The target was phosphoheptose isomerase, a bacterial enzyme that makes a heptose sugar used in the cell envelope; the chain used may be only one of its domains. The starting design was a minibinder of 65 residues. Every structure and every outcome described here was computed, and nothing was measured at the bench.

Target sequence: MEDKISSAISRHIAAASVLAGDHAALAPIAELLARTVLAGGKILVCGNGGSAADSQHIAAELVGRFKKERRAIAAISLTTDTSILTALANDYGFESVFERQVEALGREGDLLIAISTSGSSPNVLKAAVKARKAGLSVVGFFGKNGGAILPHCDLAFLAPETDTPRVQELHILAAHIICELAEDAVAGK
Starting binder sequence: GPIEIKEPDLVITYYPFSDGEAGLVKVEWKNKERSEVTEKDEKRRVELAKEFQKIVEEYQKEKEQ

A model of the two together, with the target as the first chain:
């Protein structure tokens, strides 16, 4: 029991320390997010399990505010409407539950944030492929080895971990930083 | 520093973190707007990105040692 607690915390600290050494690596993602917003585009976010909660968290940071008063940013988590999710899963299969929402809601110039700790979740992959065909930019959040989704991204953050809970911790850390930077970029406009 | 694969119209760049285990991957078309990207272009992009992932994985393994 104590060994698992110590190991989890130590791995988190080690991975976060890697990020502390290169804070500039997140700037391109924040810049793309800000450019999307300033051009009138919206942000779609998807992921499974804990990454579905992360999708909702990110959308809340953008629609609400992070630290500065500014206009609401158009953002939608694709993980929230159980009627849509169950209908799509039932009629088209679980692999299609994000892809079809991207088809319905995505427009050229919008941005998809695709979250997958494995980098290979089939429903996230299909969403990324659909987003590219529809003219959206795609940003990926993955583990250190990337995965099958990475080739479909314009930018991909590779967290320095392989263990799903640790990867998700780094994803939300990076997402908070990105939301703050993007908020700063749009607040003066 | 950054690791790149360059084609005449496609650049893929890996910006490793200081320990080499993670980072940012950027894929950009040069001299070609997104609306000009064909299905053949997308196939080429995917194949080059897969080759690049192998390079990134090898770099990460070397940093772990």
């Amino acid at each position: 029991m104590e060994d698992k607690i110590s190991s989890a915390i130590s791995r988190h600290i080690a991975a976060a320390s890697v990020l502390a050494g290169d804070h500039a690596a997140l700037a391109p993602i924040a810049e793309l997010l800000a450019r999307t917003v300033l051009a009138g585009g919206k942000i779609l976010v998807c992921g499974n399990g804990g990454s579905a909660a992360d999708s909702q968290h990110i959308a809340a940071e953008l629609v609400g505010r992070f630290k500065k008063e500014r206009r609401a940013i158009a953002a939608i988590s694709l993980t929230t409407d159980t009627s849509i999710l169950t209908a799509l899963a039932n009629d088209y299969g679980f692999e299609s539950v994000f892809e079809r929402q991207v088809e319905a809601l995505g427009r050229e110039g919008d941005l998809l944030i695709a979250i997958s700790t494995s980098g290979s979740s089939p429903n996230v992959l299909k969403a990324a492929v659909k987003a590219r065909k529809a003219g959206l930019s795609v940003v990926g959040f993955f583990g250190k080895n990337g995965g099958a989704i990475l080739p479909h991204c314009d930018l991909a953050f590779l967290a320095p971990e392989t263990d799903t809970p640790r990867v998700q911790e780094l994803h939300i850390l990076a997402a908070h930083i990105i939301c703050e930077l993007a908020e700063d970029a749009v607040a003066g406009k | 520093g950054p690791i790149e694969i360059k084609e005449p119209d496609l650049v893929i760049t890996y910006y490793p973190f200081s320990d080499g285990e993670a980072g940012l991957v950027k894929v950009e078309w040069k001299n070609k707007e997104r609306s000009e990207v064909t299905e053949k272009d997308e196939k080429r992009r995917v194949e080059l990105a897969k080759e690049f992932q192998k390079i990134v994985e090898e770099y990460q393994k070397e940093k772990e040692q």

The site on the target combined three kinds of surface. Helical residues V18, L19, A25, P28 and I29 formed a greasy patch, with R132 as a separate positive charge. The strand residues L155, A156, F157 and L158 offered an exposed edge. Loops supplied K144, N145, G146, G147, L150, P151 and their neighbours.

The starting binder met this site with a loop around F17, a strand from G23 to V27, and a long helix that carried E42, R45, V46, A49, Q53, Q60 and E64. The strand paired with the target's edge through backbone hydrogen bonds to D154, A156 and L158. In each round below, a mutant was compared with the parent, meaning the best design up to that point.

### F17->Q

The first mutant carried F17->Q, in the loop before the binder's strand. Computed binding went down by a large margin, and the parent was kept. F17 had packed against the target's V18, L19, D22 and F157. No reliable placement was predicted for Q17, so its new contacts can't be read. A likely reason is that a polar amide suits this mostly greasy pocket poorly.

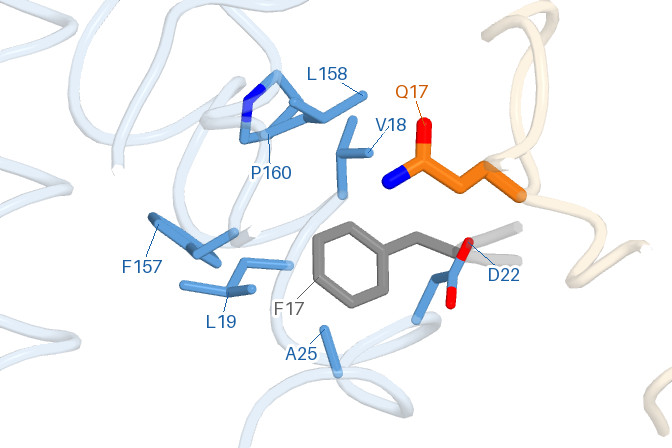
Close-up of F17->Q, with the old side chain in gray, the new one in orange and the target's V18, L19, D22, A25, F157, L158 and P160 in blue. Dashes in these pictures mark polar contacts in a single prediction; a bond that most other predictions lack is treated as absent in the text.

### G23->V

Next came G23->V, at the start of the binder's strand. The computed binding of this mutant went down, so the parent stayed. G23 had no side chain to offer; its role was a backbone-to-backbone hydrogen bond with the target's L158. The model did not place V23 with confidence. Perhaps the added bulk was hard to fit where the two backbones ran so close.

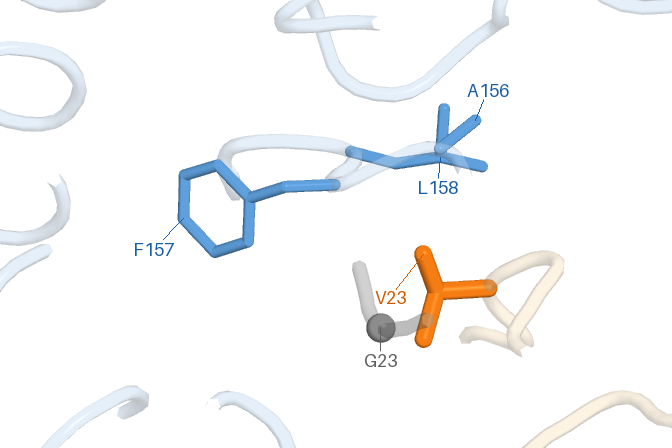
Close-up of G23->V, the mutant laid onto the parent's pose, with the target's A156, F157 and L158.

### Q53->F

Q53->F changed the middle of the binder's helix. Computed binding held about level, and the substitution was not carried forward. The side chain of Q53 had made a hydrogen bond to the backbone of the target's G147 and packed on L150. F53 kept L150 and added packing on N145 and G146. The wider apolar contact probably made up for the lost hydrogen bond.

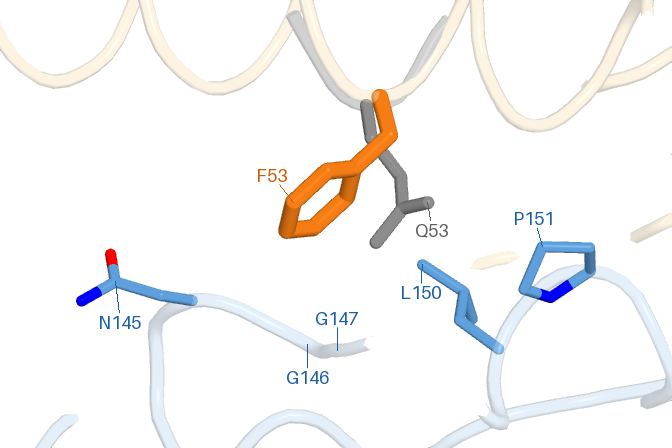
Close-up of Q53->F, with the target's N145, G146, G147, L150 and P151.

### F17->K

The loop position was revisited with F17->K. Again computed binding went down a long way, and the parent remained in place. The aromatic packing on V18, L19, D22 and F157 was at stake once more, and no dependable pose emerged for K17. A charged side chain would be expected to pay a cost for being buried among such apolar neighbours, even with D22 nearby.

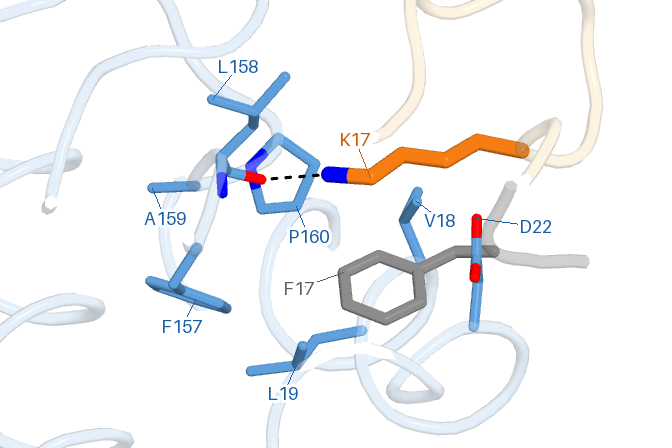
Close-up of F17->K, with the target's V18, L19, D22, F157, L158, A159 and P160.

### Q60->D

Q60->D sat near the end of the binder's helix. It left computed binding roughly where it was, and the parent was retained. Q60 had used its side chain to hydrogen-bond to the backbone of the target's K144, while the shorter D60 held no lasting contact. Away from the substitution, D19 of the binder also lost its packing on V18. The level result suggests that the Q60 hydrogen bond counted for little in the prediction.

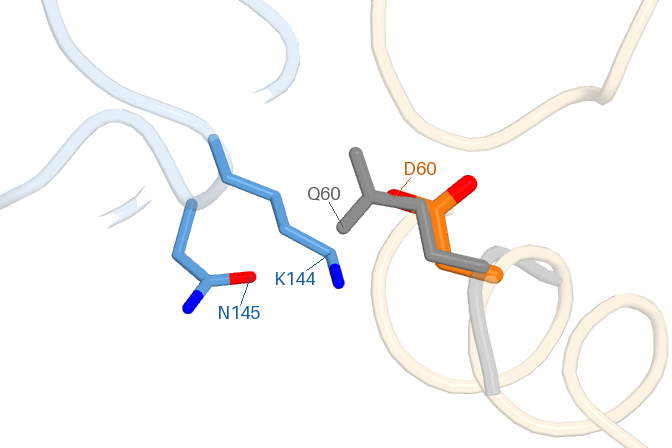
Close-up of Q60->D, with the target's K144 and N145.

### E57->T

The following mutant tested E57->T, also on the helix. There was no real change in computed binding, and the parent went forward unaltered. E57 had made only slight contact with the target's N145, and T57 made none that lasted. Elsewhere, the binder's R34 gained a hydrogen bond to the backbone of G135, and K50 now packed on P151. With so little contact to lose, a neutral result is unsurprising.

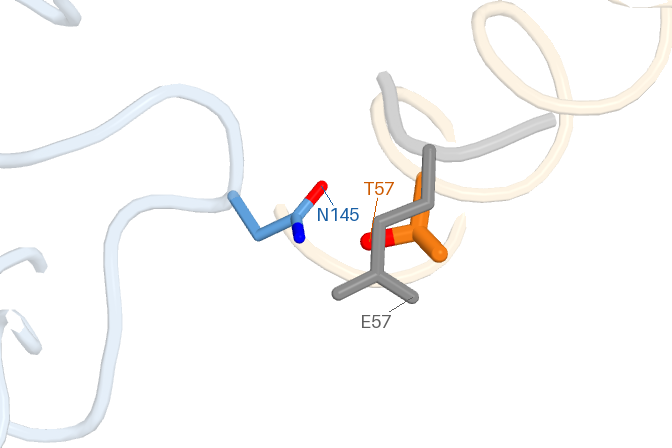
Close-up of E57->T, with the target's N145.

### L24->I

L24->I exchanged one aliphatic side chain for another in the binder's strand. Computed binding stayed about the same, and L24 was kept. L24 had packed on the target's A25, P28 and I29; I24 held on to A25, gave up the other two and touched F157 instead. K50 also came to pack on P151. The similar size and greasiness of the two side chains probably explain the even outcome.

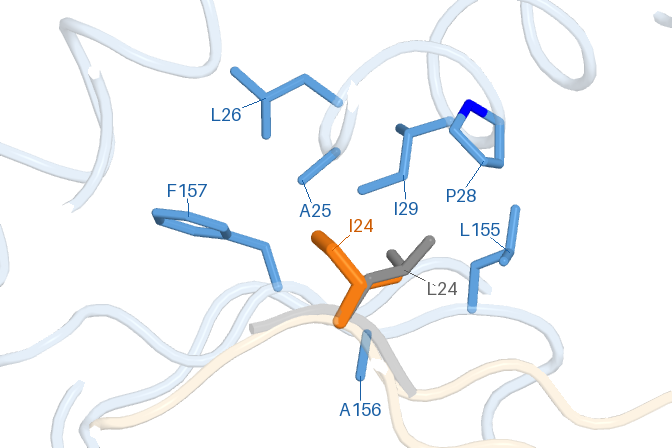
Close-up of L24->I, with the target's A25, L26, P28, I29, L155, A156 and F157.

### G23->L

A second substitution at the first strand position was G23->L. Down went computed binding, and the parent was kept. As before, the glycine had contributed a backbone pairing with the target's L158, and the replacement could not be placed with confidence. Leucine and valine differ in shape, but both are much larger than glycine, so limited space remains a plausible reason.

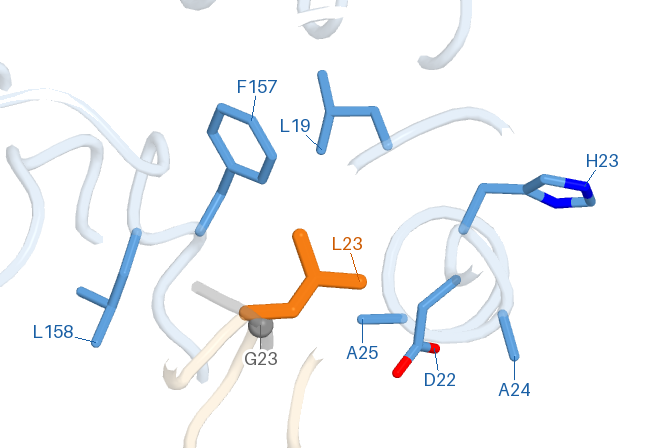
Close-up of G23->L, with the target's L19, D22, H23, A24, A25, F157 and L158.

### E42->S

E42->S removed a negative charge near the start of the binder's helix. For this mutant, computed binding went down, and E42 stayed. E42 had formed a salt bridge with the target's R132. S42 had no trustworthy pose, but a neutral side chain can't replace that charge pairing, which probably accounts for the drop.

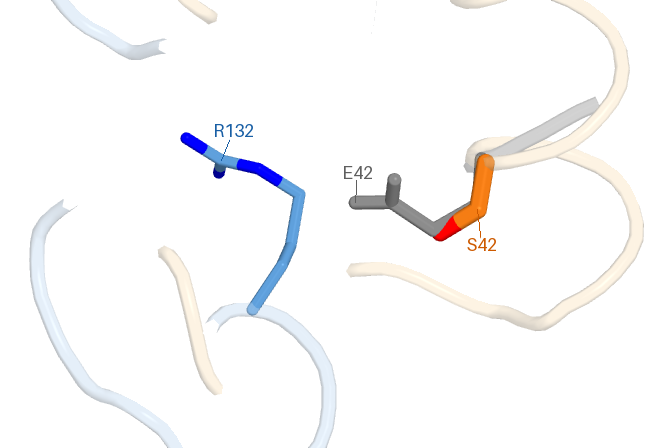
Close-up of E42->S, with the target's R132.

### L24->W

L24->W put a large aromatic side chain into the strand. Computed binding went down here too, and the parent was not replaced. L24 had rested on A25, P28 and I29 of the target, whereas the model could not settle W24. Since isoleucine had been tolerated here, the size of tryptophan is a reasonable suspect.

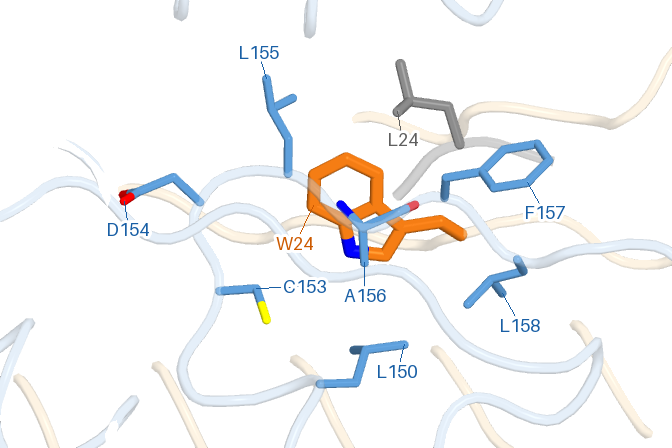
Close-up of L24->W, the mutant laid onto the parent's pose, with the target's L150, C153, D154, L155, A156, F157 and L158.

### F52->M

F52->M lay on the binder's helix, at a position out of contact with the target. Computed binding went up by a large margin, and the mutant became the new parent. Neither F52 nor M52 held a steady target contact. Around them, V27 gained packing on D154, R34 a hydrogen bond to the backbone of G135, and K50 packing on P151; V25 lost L158, and R45 lost its hydrogen bond to the backbone of C153. These mixed shifts do not explain so large a gain.

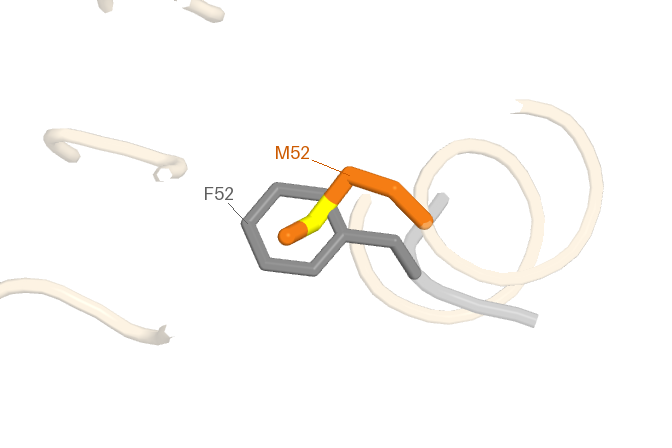
Close-up of F52->M, where no target residue is close enough to be drawn.

### S18->D

With M52 in place, S18->D altered the loop beside F17. Computed binding went up again, and D18 was carried forward. S18 had hydrogen-bonded to the target's D22 through both its backbone and its side chain, but D18 kept no steady contact. V56 gained packing on L158, while F17 lost F157, D19 lost V18, and E21 lost its salt bridge with K144. On contacts alone this looks like a net loss, so the reason for the gain is unclear.

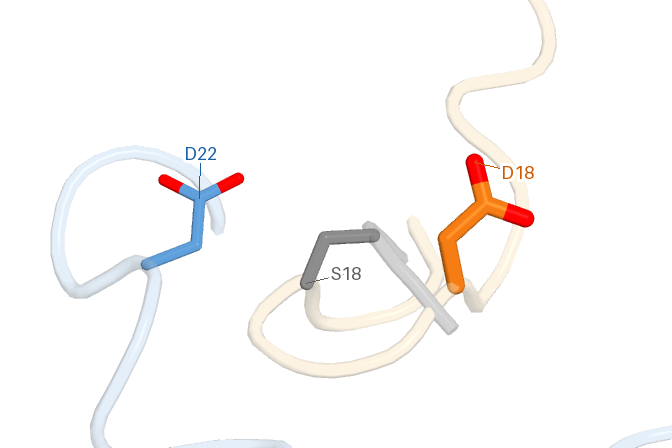
Close-up of S18->D, with the target's D22.

### A22->G

A22->G trimmed the residue just before the strand. Computed binding went up, and G22 joined the parent. A22 had brushed against L19, D22 and A25 of the target; G22 lightly touched K144, L158, A159 and P160. F17 packed on F157 again and D19 on V18, although D18 now sat near the like-charged D22. The smaller residue may have let the loop settle better against the target.

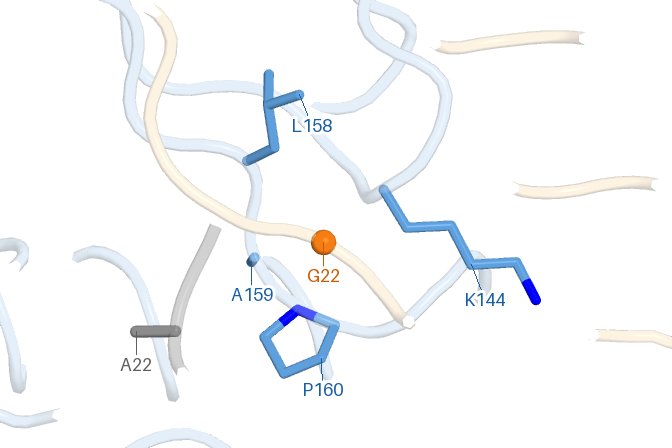
Close-up of A22->G, the old binder laid onto the new pose, with the target's K144, L158, A159 and P160.

### F17->V

F17->V kept the loop position apolar but made it smaller. Computed binding went down, and F17 was retained. In this parent, F17 had reached V18, L19, D22, A25, F157 and P160; V17 kept only V18 and L19. L24 gained L155, but D19, V27 and Q53 each lost a packing contact. Valine is probably too small to fill the space that phenylalanine occupied.

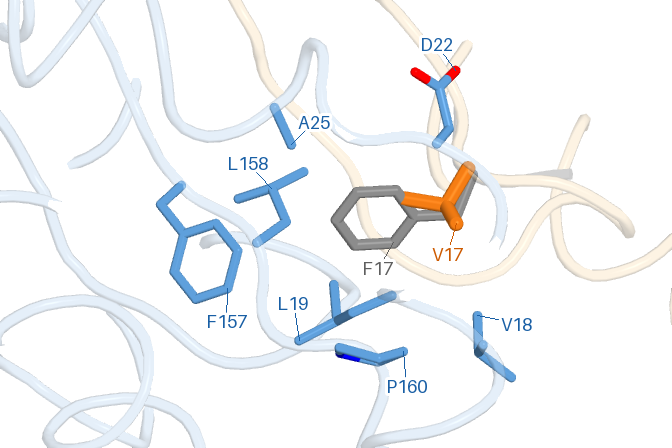
Close-up of F17->V, with the target's V18, L19, D22, A25, F157, L158 and P160.

### R45->L

R45->L replaced a positive side chain on the binder's helix. Computed binding went down sharply, and R45 stayed in the parent. R45 had hydrogen-bonded to the backbone of the target's P151, despite lying near the like-charged R132. L45 packed on P151 and H152 instead. E42 lost its salt bridge with R132 and packed on K133, K50 left P151, and Q53 lost its hydrogen bond to the backbone of N145. The new apolar contact evidently did not compensate for the polar ones lost.

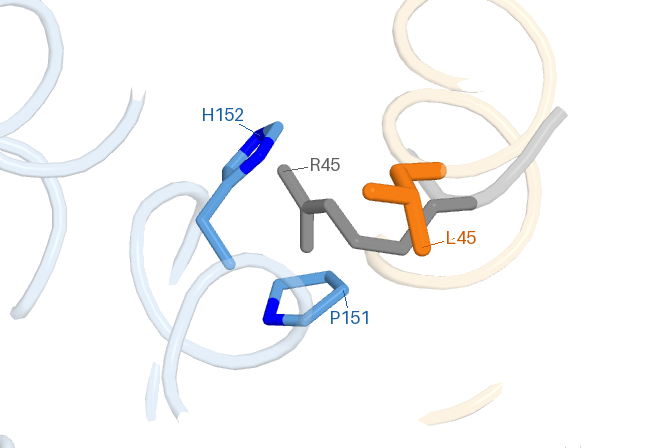
Close-up of R45->L, the old binder laid onto the new pose, with the target's P151 and H152.

### The final design

The best design carried F52->M/S18->D/A22->G, and its computed binding was far above that of the starting binder.

Final binder sequence: GPIEIKEPDLVITYYPFDDGEGGLVKVEWKNKERSEVTEKDEKRRVELAKEMQKIVEEYQKEKEQ

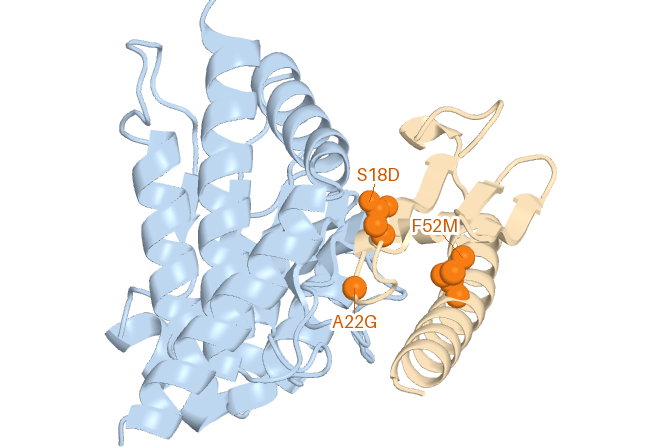
The whole final complex, with the target in pale blue, the binder in pale orange and the side chains that differ from the start as orange spheres.

### What this target wants from a binder

The predictions favor a large aromatic side chain at position 17, set among V18, L19, D22, A25, F157 and P160 of the target. Polar, charged and smaller apolar replacements all lowered computed binding. Beside it, position 23 is best left as glycine, where the binder's strand pairs with L158. Position 24 calls for a mid-sized aliphatic side chain: leucine and isoleucine scored alike, and tryptophan is one to avoid.

On the helix, the predictions support an acid at position 42 to pair with R132, and arginine at 45 to hydrogen-bond to the loop backbone at P151. Each rests on a single substitution. Positions 53, 57 and 60 looked forgiving, so they offer room for changes made for other reasons.

Methionine at 52, aspartate at 18 and glycine at 22 each raised computed binding when added, but the contacts give no clear cause for the first two. They are better treated as useful findings in this binder than as general rules. The salt bridges from E21 and E64 to K144 appear in the final model, but neither residue was itself substituted, so their worth remains open.